# Nanobody recognition of an NTF2-family protein: an account by interface position

## The target and its site

The target is a nuclear transport factor 2 (NTF2) family protein from Sphingobacteriaceae, and the sequence used may be one domain of a longer chain. Proteins of this family typically fold into a curved beta sheet backed by helices.

Target sequence: MKSNREIIIAFNTAFDNSNSYDIAKFIADHFEWHLLGDSVIKGKENVLQFFADHPDMRVITVTKDHIIVDGDSASVAGEVQCTDKTGQIYDMYYCDVYELANGLITKMISYTVNKKK

The binder is a nanobody, a single antibody domain that reaches its target mainly through three loops, CDR1 to CDR3. Residues are numbered sequentially along each chain shown, not by an antibody scheme.

Starting binder sequence: QVQLQESGGGLVQPGGSLRLSCIASGRTIDDYNMGWFRQVPGKERTFVSGIDWDGSDTYYVNSVKGRFTISRDRAKNTVYLQMNSLKPEDTAVYYCAAVRNRFLLYYWGQGTQVTVSS

The two are predicted to dock like this:
Amino acid sequence: MKSNREIIIAFNTAFDNSNSYDIAKFIADHFEWHLLGDSVIKGKENVLQFFADHPDMRVITVTKDHIIVDGDSASVAGEVQCTDKTGQIYDMYYCDVYELANGLITKMISYTVNKKK
Amino acid sequence: QVQLQESGGGLVQPGGSLRLSCIASGRTIDDYNMGWFRQVPGKERTFVSGIDWDGSDTYYVNSVKGRFTISRDRAKNTVYLQMNSLKPEDTAVYYCAAVRNRFLLYYWGQGTQVTVSS
């Protein structure tokens, strides 16, 4: 039986690698993904469809500088560099905040801040 | 959410010029990485040009380098694509795009038609 910390670490690995099969294992059916200030993607099927629709998006580098888990709440913060088929390089700070229930992630709130170049 | 509206398309002869505008509303574009894409019927939307949120870098697909220039005007909340030396193969619907998340979920405008007739 995985702890909430183990679940968050495994989910982050699957999410960073766009591994839809492993992502699906960790999220609830009514999972909500809040791209703060942008949009909300509701439901497991819609989240998995996002990755199917964005096959060229990839993480170049990512760090997990802070991992905090307290009961059924968690956060992961760090830095990320990503790209897609445009060849544009996006450098960002991120913080993802999680809610869990019954060993499944029910909500993820993603904060992104562009880095000054 | 940010909303994008393109304008400035039209019919032009080969060698001519057009300037496309993308006016944003709902939010300022200050924090958005912006770009232009184009689509020919029956084909996927393809990248043309991009500009970083702070204006530090610009990007161009090879086929438009030296002919197209992307720019932004923060005061007008607008992104431009200056298209010079237009060719028939530049004929397409041009879309403005905006993104500010690390998952690269883009917001799109409605598109503007550019037709370069020979």
């Amino acid at each position: 039986m995985k702890s909430n910390r183990e679940i968050i670490i495994a989910f982050n690995t699957a999410f960073d690698n766009s591994n839809s099969y492993d992502i699906a294992k960790f999220i609830a059916d009514h999972f909500e993904w809040h791209l703060l200030g942008d949009s909300v993607i509701k439901g497991k099927e819609n989240v998995l469809q996002f990755f199917a629709d964005h096959p060229d998006m990839r993480v170049i580098t990512v760090t997990k500088d802070h991992i905090i888990v307290d009961g059924d709440s968690a956060s992961v913060a760090g830095e990320v560099q990503c790209t897609d088929k445009t060849g544009q390089i996006y450098d960002m700070y991120y913080c993802d905040v999680y809610e869990l229930a019954n060993g499944l992630i029910t909500k993820m709130i993603s904060y992104t801040v562009n880095k000054k170049k | 959410q940010v909303q994008l509206q393109e304008s400035g398309g039209g019919l032009v002869q080969p060698g001519g010029s057009l300037r496309l505008s993308c006016i944003a509303s709902g939010r300022t574009i200050d924090d958005y990485n912006m770009g232009w894409f184009r689509q020919v019927p029956g084909k996927e939307r393809t990248f043309v040009s991009g500009i970083d949120w702070d204006g530090s870098d610009t990007y161009y697909v090879n086929s438009v380098k030296g002919r197209f220039t992307i720019s932004r005007d923060r005061a007008k909340n607008t992104v431009y694509l200056q298209m010079n030396s237009l060719k028939p193969e530049d004929t397409a619907v041009y879309y403005c795009a905006a993104v500010r998340n690390r998952f690269l979920l883009y917001y799109w405008g409605q598109g503007t038609q550019v037709t370069v007739s020979s």

The site in the starting model has three parts. A greasy patch includes target Phe15, Trp33, Leu35, Phe50, Met57 and Tyr90, and the binder's CDR3 covers it with Phe103, Leu104 and Leu105. Acidic target residues, among them Asp16, Asp38 and Asp96, lie near binder Arg100 and Arg102. At the target's C-terminal end, Lys115, Lys116 and Lys117 face CDR2. Every structure here is modeled, and every verdict on binding is a prediction computed from the modeled interface, not a measurement.

## CDR3 arginines and their acidic partners

The first design combines I51P, R100H, R102Y and Y107M. In the starting binder, Ile51 has only a marginal contact with target Gln88. Arg100 forms a salt bridge with Asp38, Arg102 bridges Asp16 and Asp96, and Tyr107 hydrogen-bonds to the backbone of Asp38 and Ser39. We would call this combination a clear loser for predicted binding, by a large margin, so the starting binder remains the running best. The model gives no trustworthy placement for the new side chains. Loss of positive charge beside the target's acids is a plausible cause, though the four edits cannot be separated.

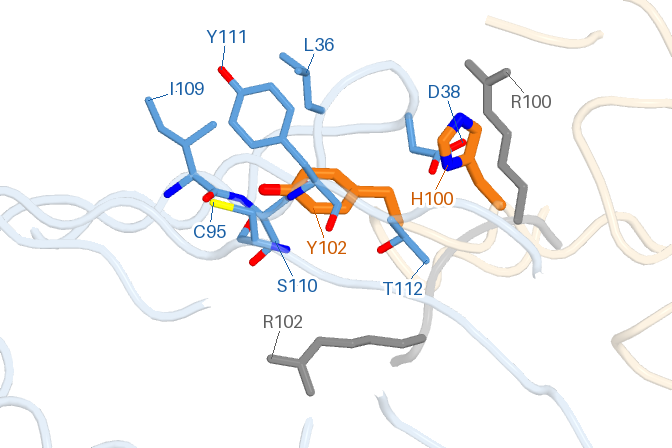
Close-up of R102Y and R100H, the variant laid onto the earlier design's pose, near target Asp38, Tyr111 and Thr112, with the old side chains gray, the new ones orange and the target's residues blue. The close-ups each come from a single predicted structure, whose polar contacts are dashed; the text goes by what most predictions agree on, which may be fewer bonds.

The next design carries R102T alone. Arg102 makes the salt bridges to Asp16 and Asp96 and also lies against Val80 and Tyr94. Consider R102T, which is predicted to worsen binding greatly; the running best is unchanged. No reliable pose emerges for Thr102. Threonine is short and uncharged, so it probably cannot replace arginine's pairing with the two acids.

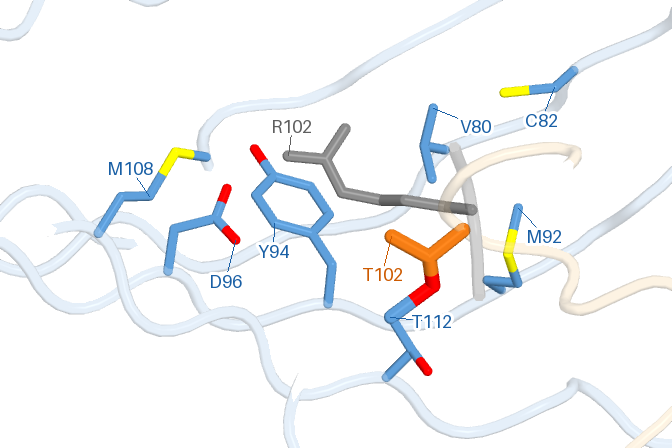
Close-up of R102T with target residues including Val80, Tyr94 and Asp96.

R27H/D57T/R102G/Y107W follows. Arg27 makes slight contact with Gly37, Asp57 forms a salt bridge with Lys117, and Arg102 and Tyr107 hold the contacts already described. The binder with these edits should bind the target far less avidly than the running best, according to the model, and it is set aside. None of the replacements settles into a dependable position. Two charged contacts, at 57 and 102, are put at risk together, which may explain the drop without showing which edit matters most.

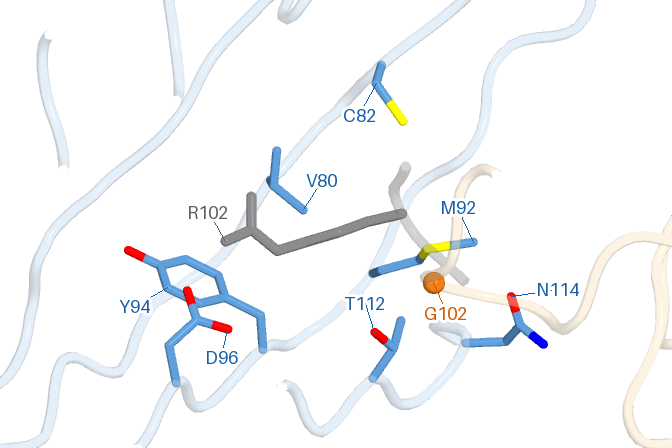
Close-up of R102G, the variant laid onto the earlier design's pose, near target Val80, Tyr94 and Asp96.

## The base of CDR2 and the rim of CDR3

G50V changes a glycine at the start of CDR2 that only grazes target Gln88. The edit makes predicted binding much weaker, and the running best stands. The modeled position of Val50 cannot be trusted. Since glycine has almost no contact to lose, the likelier problem is the added bulk of valine at a close approach.

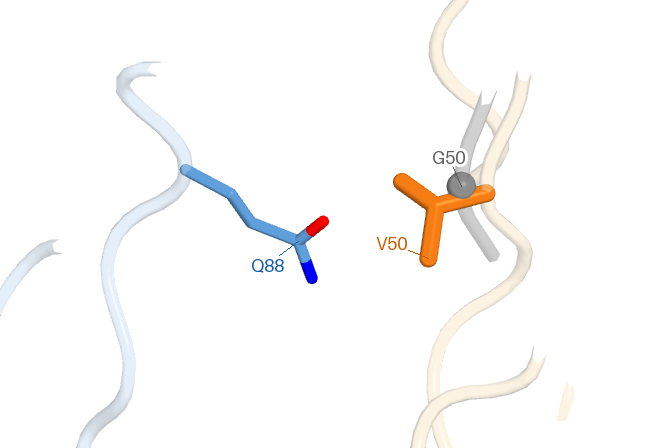
Close-up of G50V beside target Gln88.

R27Q/D57E/V99I/Y107R touches CDR1, CDR2 and CDR3 at once. Before the edits, Arg27 brushes Gly37, Asp57 pairs with Lys117, Val99 rests on Tyr90, and Tyr107 bonds to the backbone of Asp38 and Ser39. Once these edits are made, the binder is expected to grip the target more loosely than the running best does, a plain loss rather than a drastic one. They are not carried forward. Gln27 gains a hydrogen bond to the backbone of Gly37, Ile99 keeps Tyr90, and Asn101 gains a hydrogen bond to Asp38. Glu57, however, has no steady contact, and Arg107 keeps only the bond to the backbone of Asp38. The lost contacts may outweigh the gains, but no single edit can be blamed.

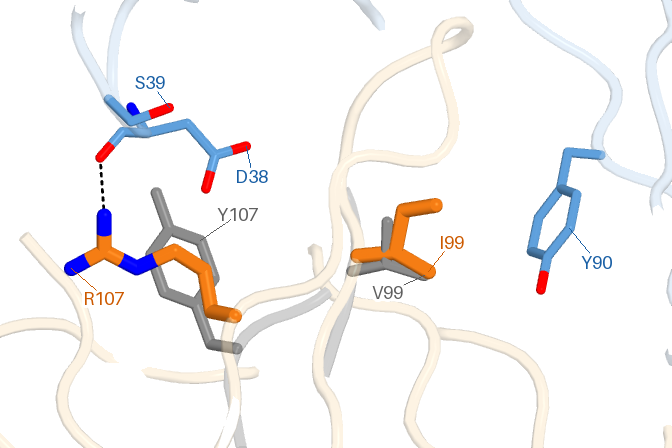
Close-up of Y107R and V99I with target Asp38, Ser39 and Tyr90.

## The CDR3 tip over the greasy patch

R100L replaces the arginine that bridges Asp38 and hydrogen-bonds to the backbone of Gly37. We would call R100L a loser for predicted binding, again by a large margin, and the running best is kept. Leu100 has no well-defined pose. Leucine offers neither charge nor hydrogen bonds, so it is a poor substitute beside an aspartate.

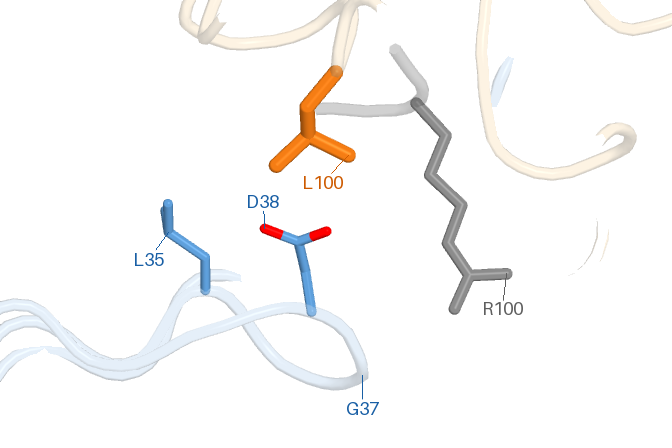
Close-up of R100L with target Leu35, Gly37 and Asp38.

N101Y alters the neighboring residue, which makes only light contact with Leu35, Asp38, Met92 and Thr112. Consider N101Y, which is predicted to worsen binding severely; it is not retained. Tyr101 cannot be placed with confidence. Asparagine is small and tyrosine is large, so crowding is a reasonable guess.

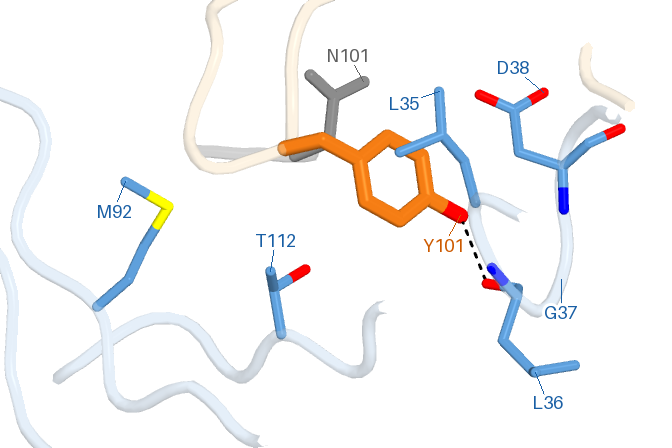
Close-up of N101Y with target residues including Leu35, Asp38, Met92 and Thr112.

R100L/F103M/L104P/L105S rewrites most of the tip. Besides Arg100 and its partners, the edits replace Phe103, which lies against Phe15, Trp33, Leu35 and Phe50; Leu104, which covers Met57, Cys82 and Tyr90; and Leu105, which meets Leu35 and Phe50. The binder with these edits should bind far less avidly than the running best in the model's estimate, so the running best does not change. The new tip has no credible pose. R100L alone already carries a large predicted penalty, which leaves the other three edits unresolved.

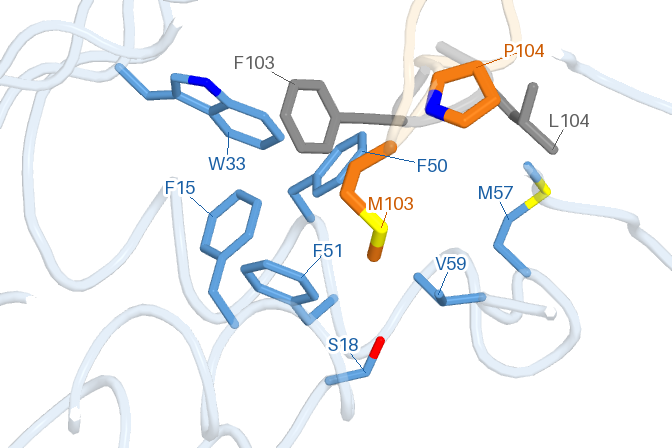
Close-up of F103M and L104P with target residues including Phe15, Trp33, Phe50 and Met57.

D52Y/F103W/L104W/Y107N enlarges two tip residues and changes two polar contacts. Asp52 forms a salt bridge with Lys117, while Phe103, Leu104 and Tyr107 hold the contacts given above. Together the edits make predicted binding much weaker, and none is adopted. The model does not fix the new residues in place. Swapping both Phe103 and Leu104 for bulkier tryptophan may overfill the patch, although losing Asp52's charge could contribute as well.

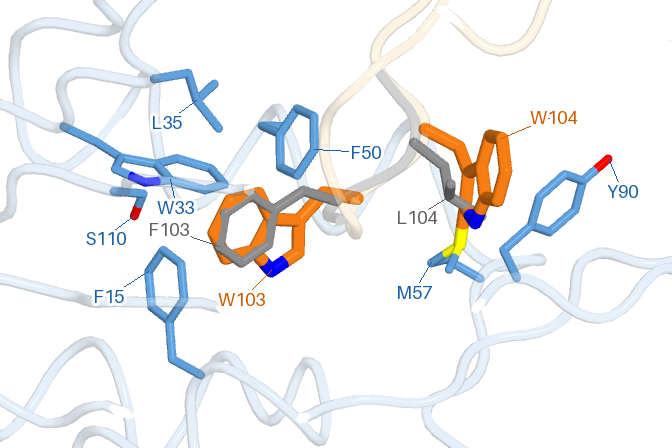
Close-up of F103W and L104W with target residues including Phe15, Trp33, Phe50 and Tyr90.

## CDR1 position 33 and CDR3 position 102

N33H changes a CDR1 residue that lies against Tyr90 and hydrogen-bonds to Asn114. Once N33H is made, the binder is predicted to grip the target more tightly than the running best does, a plain gain. N33H is carried forward, and the design containing it becomes the running best. His33 keeps both contacts, and Ser56 now also touches Lys117. The contact list barely changes, so it explains little; histidine's aromatic ring may simply suit Tyr90 better than asparagine does.

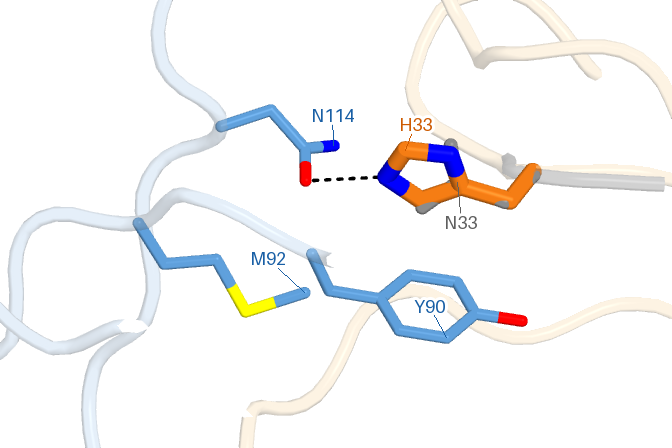
Close-up of N33H with target Tyr90, Met92 and Asn114.

R102P is made on the His33 background, where Arg102 still bridges Asp16 and Asp96. We would call R102P a loser for predicted binding, by a wide margin, and the His33 design stays in front. Pro102 does find a greasy surface at Met57, Cys82 and Tyr90, and Asn101 gains a hydrogen bond to Thr112. In exchange, the salt bridges disappear, as do the hydrogen bonds from Asp31 and His33 to Asn114. The new greasy contact probably does not repay those polar losses.

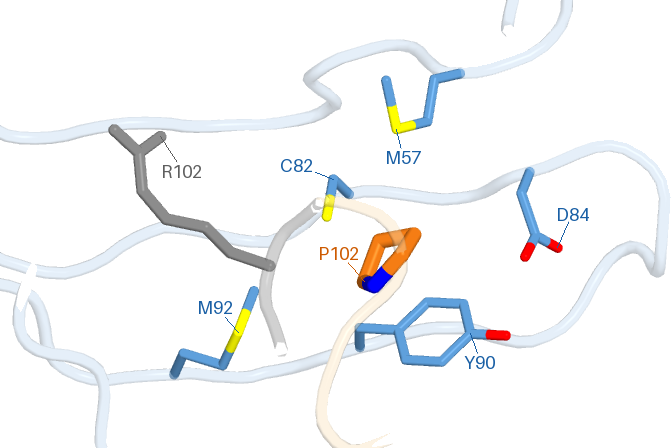
Close-up of R102P, the old binder laid onto the new pose, with target Met57, Cys82 and Tyr90.

R102S tests a small polar residue in the same place. Consider R102S, which is predicted to worsen binding greatly, leaving the running best as it is. Ser102 has no assured pose. Like threonine, serine is too short and lacks the charge to stand in for arginine here.

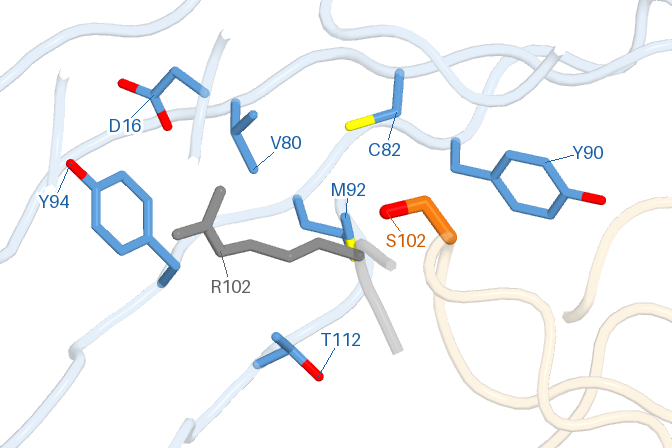
Close-up of R102S with target residues including Asp16, Val80 and Tyr94.

## Edits spread across the loops

D31T/Y59R/N101Q/Y107D spans all three loops. Asp31 bonds to Asn114 through its own backbone, Tyr59 lies on Gln88, Asn101 makes light contacts, and Tyr107 meets Asp38. The binder with these edits should bind far less avidly than the running best, as modeled, and it is dropped. The prediction offers no firm arrangement for the new residues. Y107D sets one acid near another, Asp38, so repulsion is a fair suspicion, but the other edits cannot be cleared or blamed.

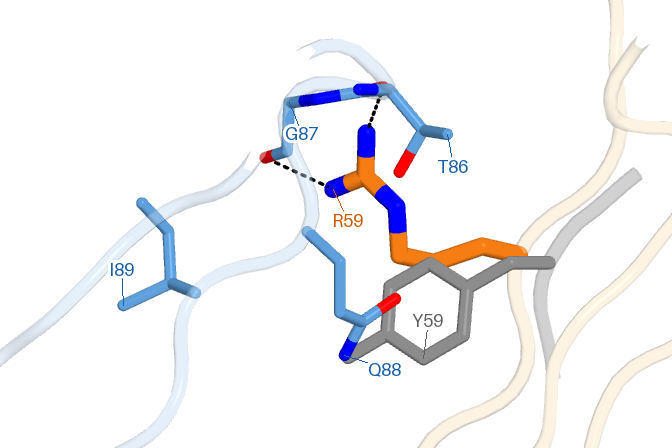
Close-up of Y59R with target Thr86, Gly87, Gln88 and Ile89.

L104G removes the leucine side chain that covers Met57, Cys82, Thr83, Asp84 and Tyr90. L104G makes predicted binding weaker, a plain loss, and Leu104 is retained. Gly104 only skims His54 and Met57. Arg100 gains a hydrogen bond to the backbone of Leu36, but Arg102 loses its salt bridge with Asp16 and Phe47 its contact with Gln88. With no side chain, glycine leaves much of leucine's greasy contact unfilled.

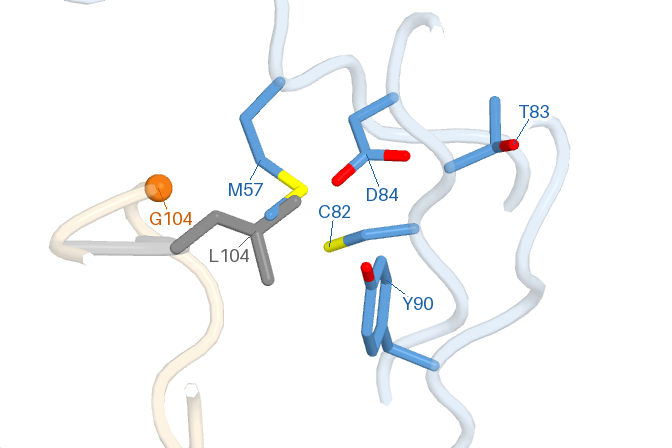
Close-up of L104G with target Met57, Cys82, Asp84 and Tyr90.

H33Y/D54Y/V99A/R102E comes next. His33 touches Tyr90 and Asn114, Asp54 sits loosely by Lys116 and Lys117, Val99 rests on Tyr90, and Arg102 pairs with its two acids. Once these edits are made, the binder is expected to grip the target far more loosely than the running best does, and the His33 design remains the reference. No convincing pose is found. R102E turns a positive charge negative beside Asp16 and Asp96, a likely source of repulsion within a mixed set of edits.

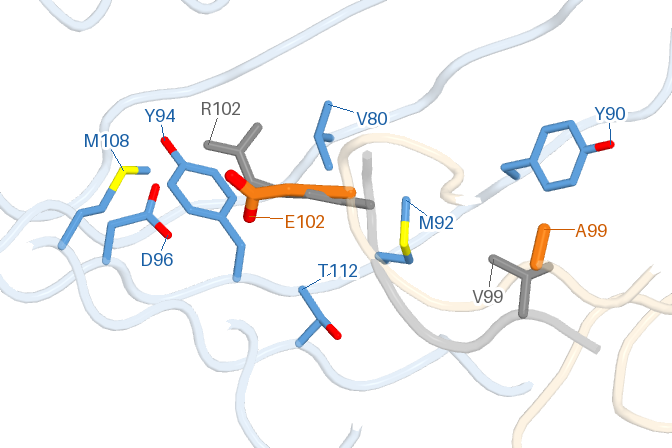
Close-up of R102E and V99A with target residues including Tyr90, Tyr94 and Asp96.

## CDR2 position 59 together with the CDR3 tip

Y59R/R102P/L104G/L105R changes one CDR2 residue and three in CDR3. Tyr59 lies on Gln88, Arg102 holds its salt bridges, Leu104 covers the Met57 and Tyr90 surface, and Leu105 meets Leu35 and Phe50. We would call the combination a winner for predicted binding, a plain gain, and all four edits are carried forward with N33H as the new running best. Arg59 hydrogen-bonds to Gln88 and to the backbone of Thr86. Pro102 covers Met57, Cys82, Tyr90 and Met92, Gly104 makes only faint contact, and Arg105 bonds to Asp38 through its backbone. His33 and Asp52 now hydrogen-bond to Gln88. Pro102 may take over greasy surface that Leu104 had covered. R102P and L104G each lose when made alone, so the gain belongs to the set.

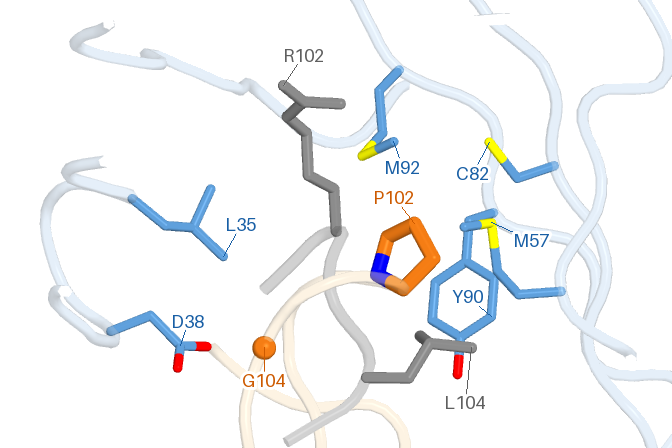
Close-up of R102P and L104G, the old binder laid onto the new pose, with target Asp38, Met57, Tyr90 and Met92.

H33N/R59Y/P102R/R105L returns four positions to their starting residues while leaving Gly104 in place. It replaces the Gln88 contacts of His33 and Arg59, the greasy contacts of Pro102 and the backbone bond of Arg105. Consider this combination, which is predicted to worsen binding greatly; the running best holds. The restored residues have no secure pose. Gly104 may depend on the residues around it, though the individual contributions remain unknown.

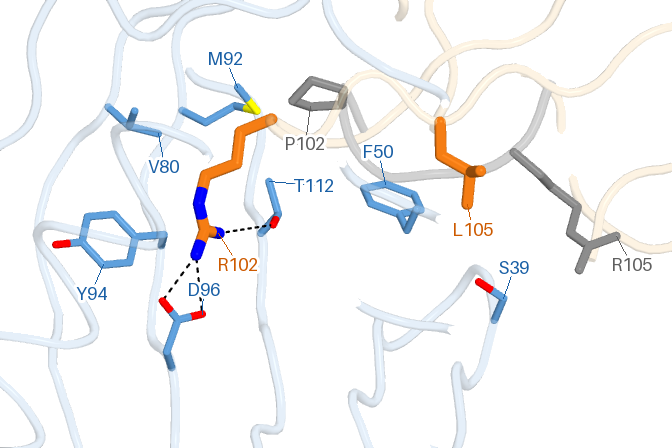
Close-up of P102R and R105L with target residues including Phe50, Met92, Tyr94 and Asp96.

D57E lengthens an acidic CDR2 side chain that, in the running best, has no steady contact with the target. The binder with D57E should bind about as avidly as the running best, by prediction, and Asp57 is kept. Glu57 forms a salt bridge with Lys117. That bridge may add little because it lies at the edge of a site already held elsewhere.

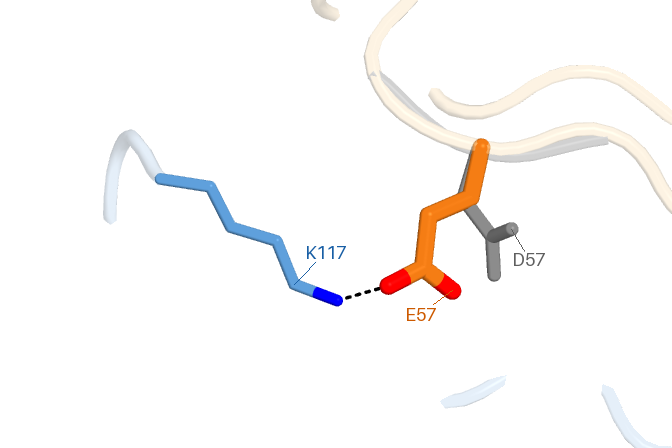
Close-up of D57E with target Lys117.

## The final design

The best design overall combines N33H, Y59R, R102P, L104G and L105R. It is predicted to bind far better than the starting binder, and its modeled interface is moderately confident.

Final binder sequence: QVQLQESGGGLVQPGGSLRLSCIASGRTIDDYHMGWFRQVPGKERTFVSGIDWDGSDTRYVNSVKGRFTISRDRAKNTVYLQMNSLKPEDTAVYYCAAVRNPFGRYYWGQGTQVTVSS

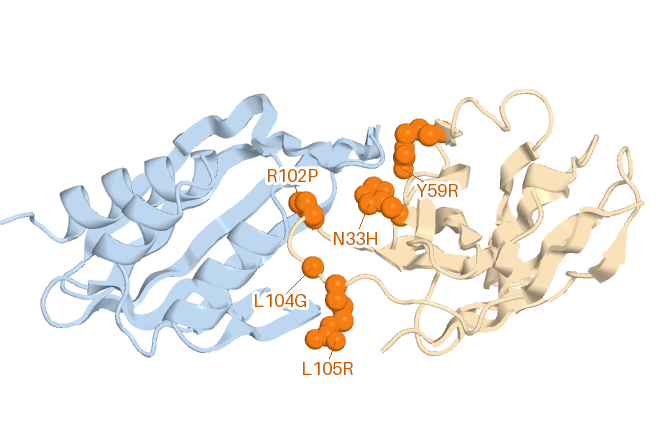
The whole final complex, target pale blue and binder pale orange, with the side chains that differ from the start as orange spheres.

## What this target wants from a binder

The predictions favor a binder that fills the greasy patch and meets the polar rim around it. Phe103 serves the patch in the final model, reaching Phe15, Trp33, Phe50 and Met57; its replacements were tried only in losing groups, so keeping an aromatic there is prudent rather than proven. Position 100 favors arginine, since leucine alone costs much predicted binding. Position 101 favors a small polar residue over tyrosine.

Around Gln88, the predictions favor histidine at 33, supported by a single edit, and arginine at 59, supported only as part of a group. Position 50 is best left as glycine. On the lysine side, Trp53 contacts Asn114, Lys115 and Lys116 in the final model, but it was never varied. Position 57 accepts either acid in the final design, with no clear benefit from the extra salt bridge.

Position 102 depends on its surroundings. With Leu104 and Leu105 present, arginine is favored over threonine, serine or proline. Proline is favored only alongside Arg59, Gly104 and Arg105, and glycine at 104 likewise loses without that company. The general caution is to avoid stripping charge from Arg100, adding bulk at 50 or 101, or moving one member of the 59, 102, 104 and 105 set without the others.